The target is a ubiquinol-cytochrome c chaperone domain-containing protein from Alphaproteobacteria.

Target sequence: MFSRLFQRPRRERTIAALYGAIVAQSRLPVFFSERGVPDTLEGRFESVCLHAWLVMRRLAMGGKATAEFNQGLFDFMFADLDFNLRELGAGDMKVGDKVKDLASHYYGRVGAYDDGIAANADPSVLESALDRNLYGSTLPDPAHVKVMADYTRRQLAHLETFPIDRLLSGELEFAST

Starting minibinder sequence: DWRDYFKEKIENGTPEQREFIEFHKGIAEAYVEYNGEPPEDDQDFKAFFRVVQRKIEAFIAAN

Predicted complex (target, then binder):
Amino acid sequence: MFSRLFQRPRRERTIAALYGAIVAQSRLPVFFSERGVPDTLEGRFESVCLHAWLVMRRLAMGGKATAEFNQGLFDFMFADLDFNLRELGAGDMKVGDKVKDLASHYYGRVGAYDDGIAANADPSVLESALDRNLYGSTLPDPAHVKVMADYTRRQLAHLETFPIDRLLSGELEFAST
Amino acid sequence: DWRDYFKEKIENGTPEQREFIEFHKGIAEAYVEYNGEPPEDDQDFKAFFRVVQRKIEAFIAAN
């Protein structure tokens, strides 16, 4: 139950911890130095999008029980992204407008990744989504794209059985890179 | 037309649901502003819009 007179500082700290783990994983040097993800603002944003999608998808499997928490994580992520873009001189847009812009980009990535892992999807669908989203306009080595597709599927399998109550407490562990 | 989805959900929504739906309508408008009006068979827009619909319908079911 939400109340304007009371804050939920424990849930906010829990969400912040979970988001911190997402960002920490997304920044691992291996993605940039060995797997060709562009070490640019755009590549780092796309890496966060991929890893946020993994975790938010897992949370969505909890249905109604996790819906409010998952929405809180989304809101926290986009508040953090908007703040970081302001620090880098992205402009003086209203926070709400910029959040909608970022969310529209994120939802596009989510849609492409969801299509890539659909039960009847050819394996090349996820690889194409990664090529377009994670690598953007660069021309990645196809072997790197396949390594990232294998990585993504490994994380999906790992997270599918990761205890939901640990996520709700702010705990997160990814499988091996 | 993707706008009809929002008109229907807003018309039938509670005040809290309408606020959430309006926010997501804004996200769809931002997508279209950046990418242009999608042609009928735009697969990227369809994938994006499924995410929007899923978020709205999950919120309505939970609230």

Every structure and every effect on binding here is a computational prediction, not a measurement.

Q: Would a candidate with the binder mutations D44M and V51F be preferred over the starting design?

A: No, the starting design is predicted to bind far better. On the binder's helix 3, Asp44 forms a salt bridge with target Arg132, and Val51 rests against target Tyr107 and Val110. Methionine removes the charge and phenylalanine may be too bulky, but the candidate cannot be placed reliably on the target, so the cause is uncertain.

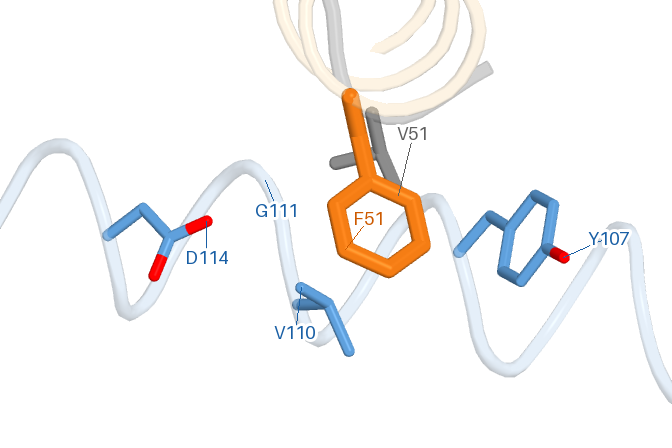
V51F overlaid on the earlier pose near target Tyr107, Val110, Gly111 and Asp114, with the old side chain gray, the new one orange and target residues blue. Each close-up shows one of several predicted models, with close polar atoms joined by dashes; the text goes by what most predictions agree on, which may be fewer bonds.

Q: Does binding rise after Y31R and A47N?

A: No, predicted binding falls, and the binder sits differently. Tyr31 on helix 2 only grazes target Ser104, whereas Arg31 lies against target Tyr107. On helix 3, Ala47 fits against target Gly111, but Asn47 finds no lasting partner. A polar amide may suit that close approach less well than a methyl group.

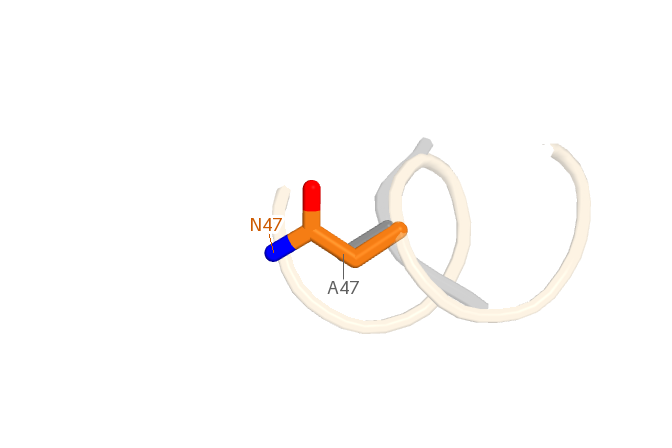
A47N, with the old binder overlaid on the new pose.

Q: What happens to affinity when A47L and F48S are introduced?

A: Predicted affinity falls sharply. Leu47 reaches target Gly108 and Ala112 as well as Gly111. Phe48, also on helix 3, covers target Ser104, Tyr107 and Gly108; Ser48 still meets Tyr107 and hydrogen-bonds to Ser104, but offers much less nonpolar surface. The binder shifts, gaining a backbone hydrogen bond to target Lys64 while its Phe23, Ile27 and Tyr34 lose contacts. The new bonds apparently cannot replace the lost packing.

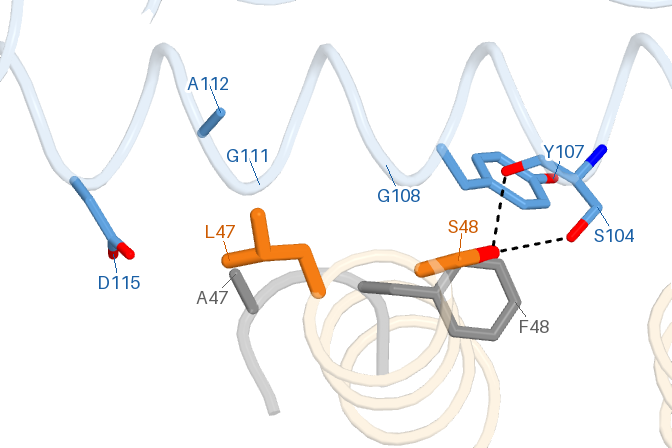
A47L and F48S beside target Ser104, Tyr107, Gly108, Gly111 and Ala112.

Q: Would a candidate with Y34T and V52I be preferred over the starting design?

A: Yes, it is predicted to bind better, and both mutations carry forward. On helix 2, Tyr34's contact with target His105 gives way to a hydrogen bond from Thr34 to target Asp101. On helix 3, Ile52 touches target Tyr107 as valine does, perhaps more snugly with its extra carbon. Either change could account for the gain.

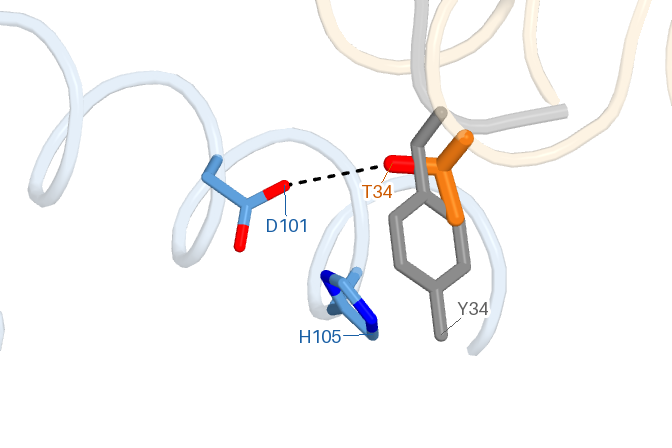
Y34T beside target Asp101 and His105.

Q: Does binding rise after Y31N and K55I?

A: No, computed binding falls below that of the best design so far. Asn31 skims target Ser104 just as tyrosine does, and Ile55 on helix 3 keeps lysine's contact with target Tyr107. Elsewhere, binder Phe20 gains contact with target Gln71, while binder Thr34 loses its hydrogen bond. These small differences do not clearly explain the decline.

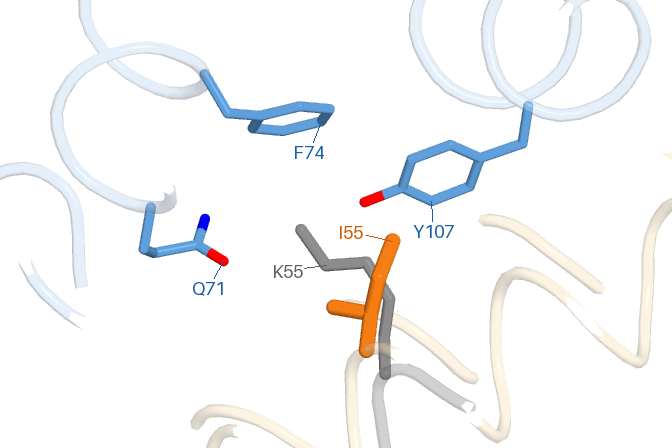
K55I near target Gln71, Phe74 and Tyr107.

Q: What happens to affinity when D44F and F48G are introduced?

A: Modelled affinity drops steeply, and no dependable binding arrangement emerges. Phe44 cannot reproduce aspartate's salt bridge to target Arg132, and Gly48 gives up the ring that covers target Ser104, Tyr107 and Gly108. Glycine also tends to destabilize helices, so both the fold and the interface may suffer.

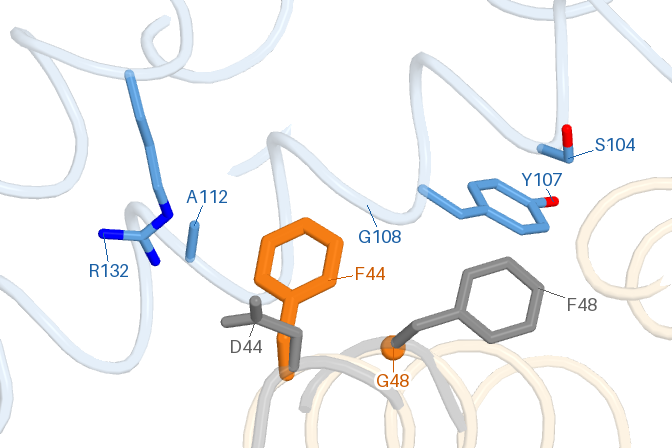
D44F and F48G overlaid on the earlier pose near target Ser104, Tyr107, Gly108 and Arg132.

Q: Would a candidate with F23M and I27H be preferred over the best design so far?

A: No, it is expected to bind far worse, and its placement is uncertain. On the binder's helix 2, Phe23 leans on target Lys100, while Ile27 nestles among target Lys100, Ala103, Ser104 and Tyr107. Methionine trades a flat ring for a flexible chain, and histidine brings polar nitrogens into a spot that probably prefers hydrocarbon.

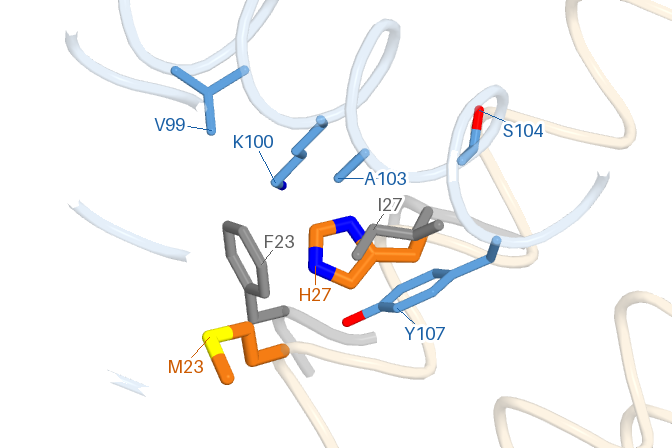
F23M and I27H beside target Val99, Lys100, Ala103, Ser104 and Tyr107.

Q: Does binding rise after F23Y and V51A?

A: No, it is predicted to fall. Binder Tyr23 keeps phenylalanine's contact with target Lys100 and adds one with target Met1. Binder Ala51 still touches target Val110 but, unlike valine, does not reach Tyr107. That lost packing is a plausible cause, though the added hydroxyl at position 23 could also matter.

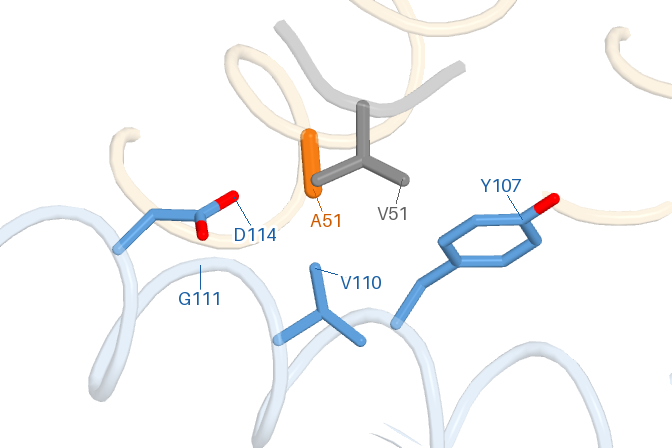
V51A near target Tyr107, Val110, Gly111 and Asp114.

Q: What happens to affinity when I27F and N35H are introduced?

A: Computed affinity falls a long way, with no trustworthy pose. Both sites are on the binder's helix 2, where Asn35 makes no consistent contact but Ile27 fits against target Lys100, Ala103, Ser104 and Tyr107. Crowding by the larger Phe27 is therefore the likelier explanation, although this pair does not isolate it.

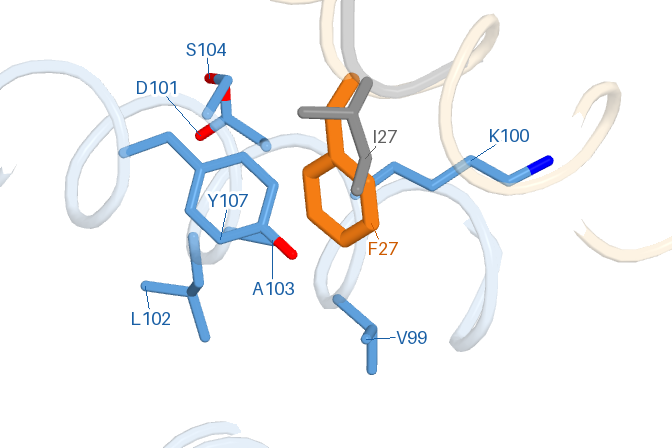
I27F overlaid on the earlier pose near target Lys100, Ala103, Ser104 and Tyr107.

Q: Would a candidate with R50P and I52V be preferred over the best design so far?

A: No, its predicted binding is far weaker and its position on the target is unresolved. Pro50 removes arginine's salt bridge to target Asp115 and, lacking a backbone amide hydrogen, may distort the binder's helix 3. I52V merely restores the valine that contacts target Tyr107 in the starting design, so suspicion falls mainly on proline.

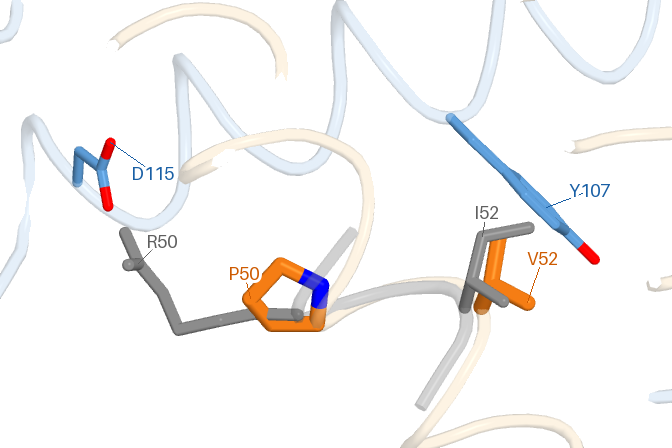
R50P and I52V beside target Tyr107 and Asp115.

Q: Does binding rise after G26Y and A47I?

A: No, modelled binding falls sharply, and the new contacts cannot be read reliably. Gly26 on helix 2 brushes target Lys100, and Ala47 on helix 3 sits against target Gly111. Both mutations put bulk where there was little, which could hold the binder away from the target's surface.

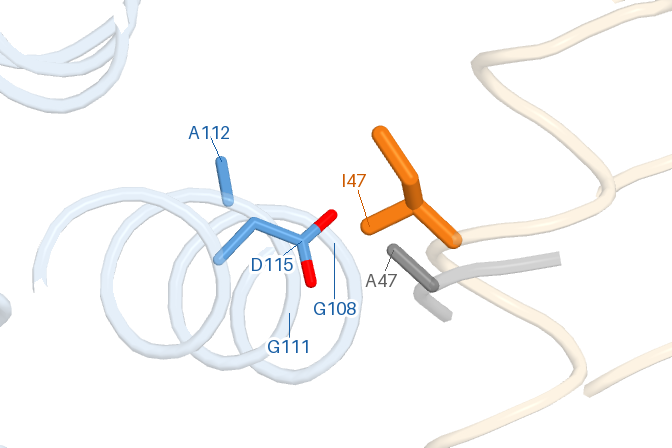
A47I near target Gly108, Gly111, Ala112 and Asp115.

Q: What happens to affinity when F48Q and K55T are introduced?

A: Predicted affinity drops greatly. Binder Gln48 hydrogen-bonds to target Ser104 but loses phenylalanine's contacts with Tyr107 and Gly108, and Thr55 scarcely reaches the Tyr107 that lysine lies against. Binder Phe20 gains target Gln71, while binder Ile27 and Thr34 lose target Lys100 and Asp101, respectively. As with serine, polar bonds at position 48 seem a poor substitute for an aromatic ring.

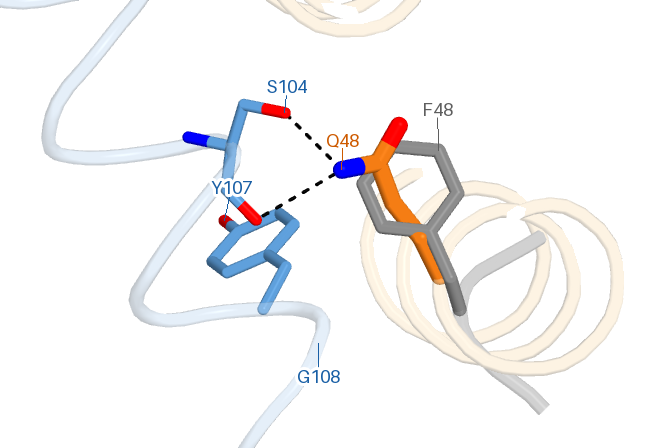
F48Q beside target Ser104, Tyr107 and Gly108.

Q: Would a candidate with T34K and K55Q be preferred over the best design so far?

A: Yes, it is predicted to bind better, and both mutations carry forward alongside V52I. Binder Lys34 gives up threonine's hydrogen bond and only grazes target Asp101 and His105, so that bond appears dispensable. Binder Gln55 keeps lysine's contact with target Tyr107, and binder Phe23 now also meets target Val99. The added packing or a loose attraction between Lys34 and Asp101 may help, but neither mutation can be credited alone.

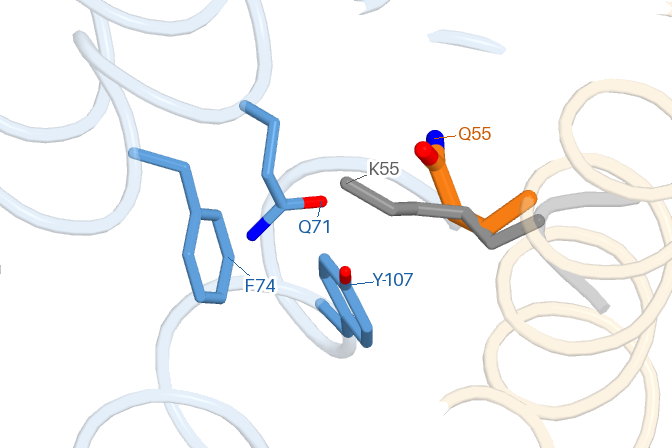
K55Q near target Gln71, Phe74 and Tyr107.

Q: Does binding rise after H24I and D44Q?

A: No, computed binding falls steeply. His24 on the binder's helix 2 both presses against target Tyr107 and hydrogen-bonds to it, whereas Ile24 holds no stable contact. Binder Asp44 by now only brushes target Arg132, as does Gln44. Losing the histidine therefore looks like the main cost.

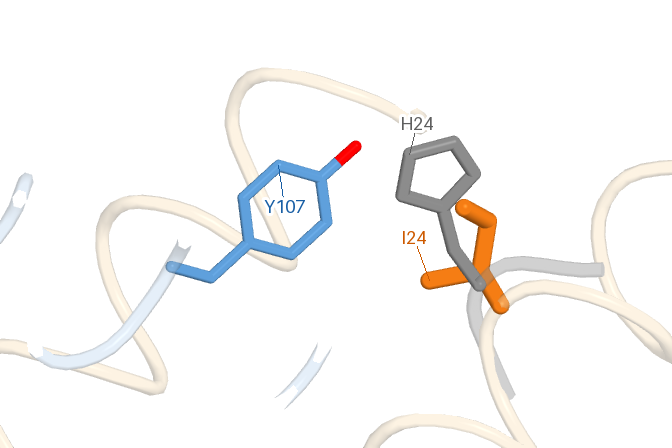
H24I beside target Tyr107.

Q: What happens to affinity when H24F and V51Y are introduced?

A: Affinity is expected to fall heavily, and the candidate has no convincing placement. Binder Phe24 keeps a ring but cannot make histidine's hydrogen bond to target Tyr107. Binder Tyr51, like the earlier Phe51, may overfill the space that valine occupies against target Tyr107 and Val110.

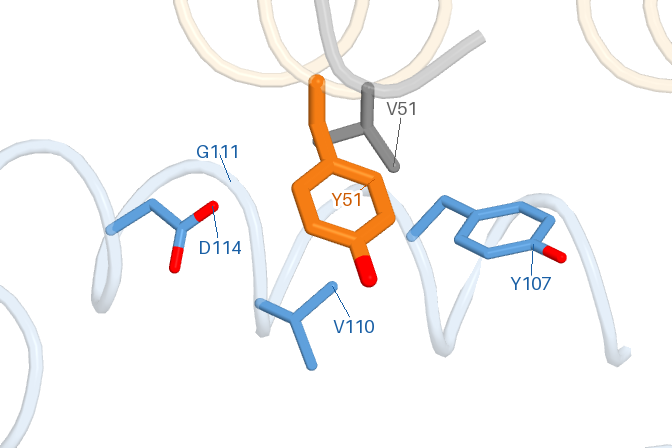
V51Y near target Tyr107, Val110, Gly111 and Asp114.

Q: Would a candidate with H24Y and I27E be preferred over the best design so far?

A: No, it is predicted to bind far worse, with its pose in doubt. Binder Tyr24 is longer than histidine and probably cannot hydrogen-bond to target Tyr107 in the same way. Binder Glu27 puts a charge where isoleucine packs among target Lys100, Ala103, Ser104 and Tyr107, and burying it could be costly even with a lysine nearby.

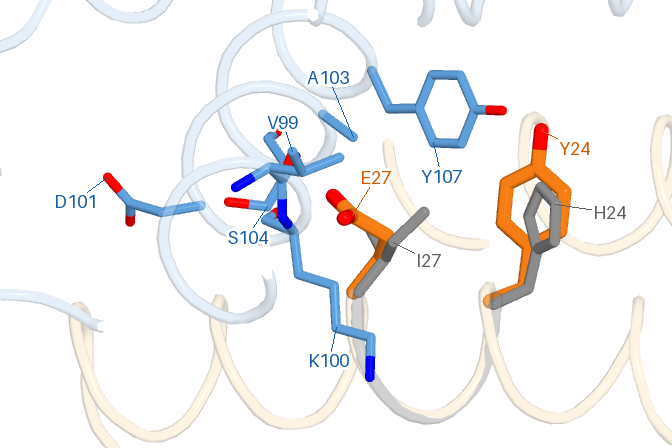
H24Y and I27E overlaid on the earlier pose near target Lys100, Ala103, Ser104 and Tyr107.

The best design overall carries Y34K, V52I and K55Q relative to the start. It is predicted to bind far better than the starting design, and its interface is modelled with confidence.

Final sequence: DWRDYFKEKIENGTPEQREFIEFHKGIAEAYVEKNGEPPEDDQDFKAFFRVIQRQIEAFIAAN

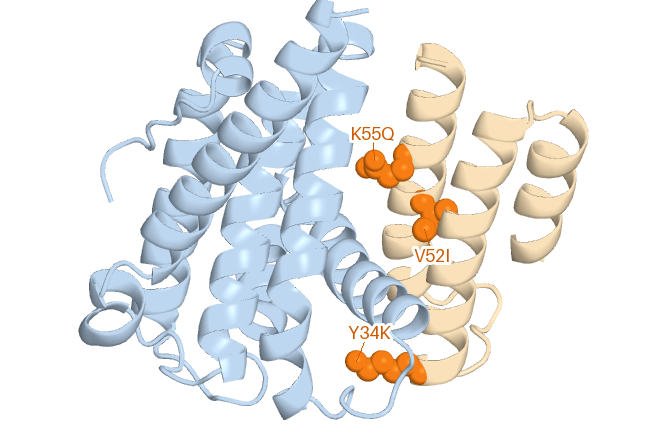
The final complex, with the target pale blue, the binder pale orange and the side chains that differ from the start as orange spheres.

The predictions favor a binder whose helices 2 and 3 surround target Tyr107. They prefer a hydrogen-bonding histidine at binder position 24, a branched aliphatic isoleucine at 27, an aromatic phenylalanine at 48 and a medium-sized valine at 51, with Ile52 and Gln55 completing the cluster. Around it, binder Phe20 meets target Gln71, Phe23 covers target Val99 and Lys100, and the small Ala47 fits against target Gly111. Binder Arg50 and Arg54 supply positive charges for target Asp115 and Asp114. Positions 34, 52 and 55 are where substitutions accompany predicted gains.

Because the mutations come in pairs, each single-site preference is an inference. Taken together, the predictions argue against polar residues at binder positions 27 and 48, extra bulk at 27, 47 and 51, shrinking 48 or 51, replacing His24, and putting proline or glycine into the binding face of helix 3.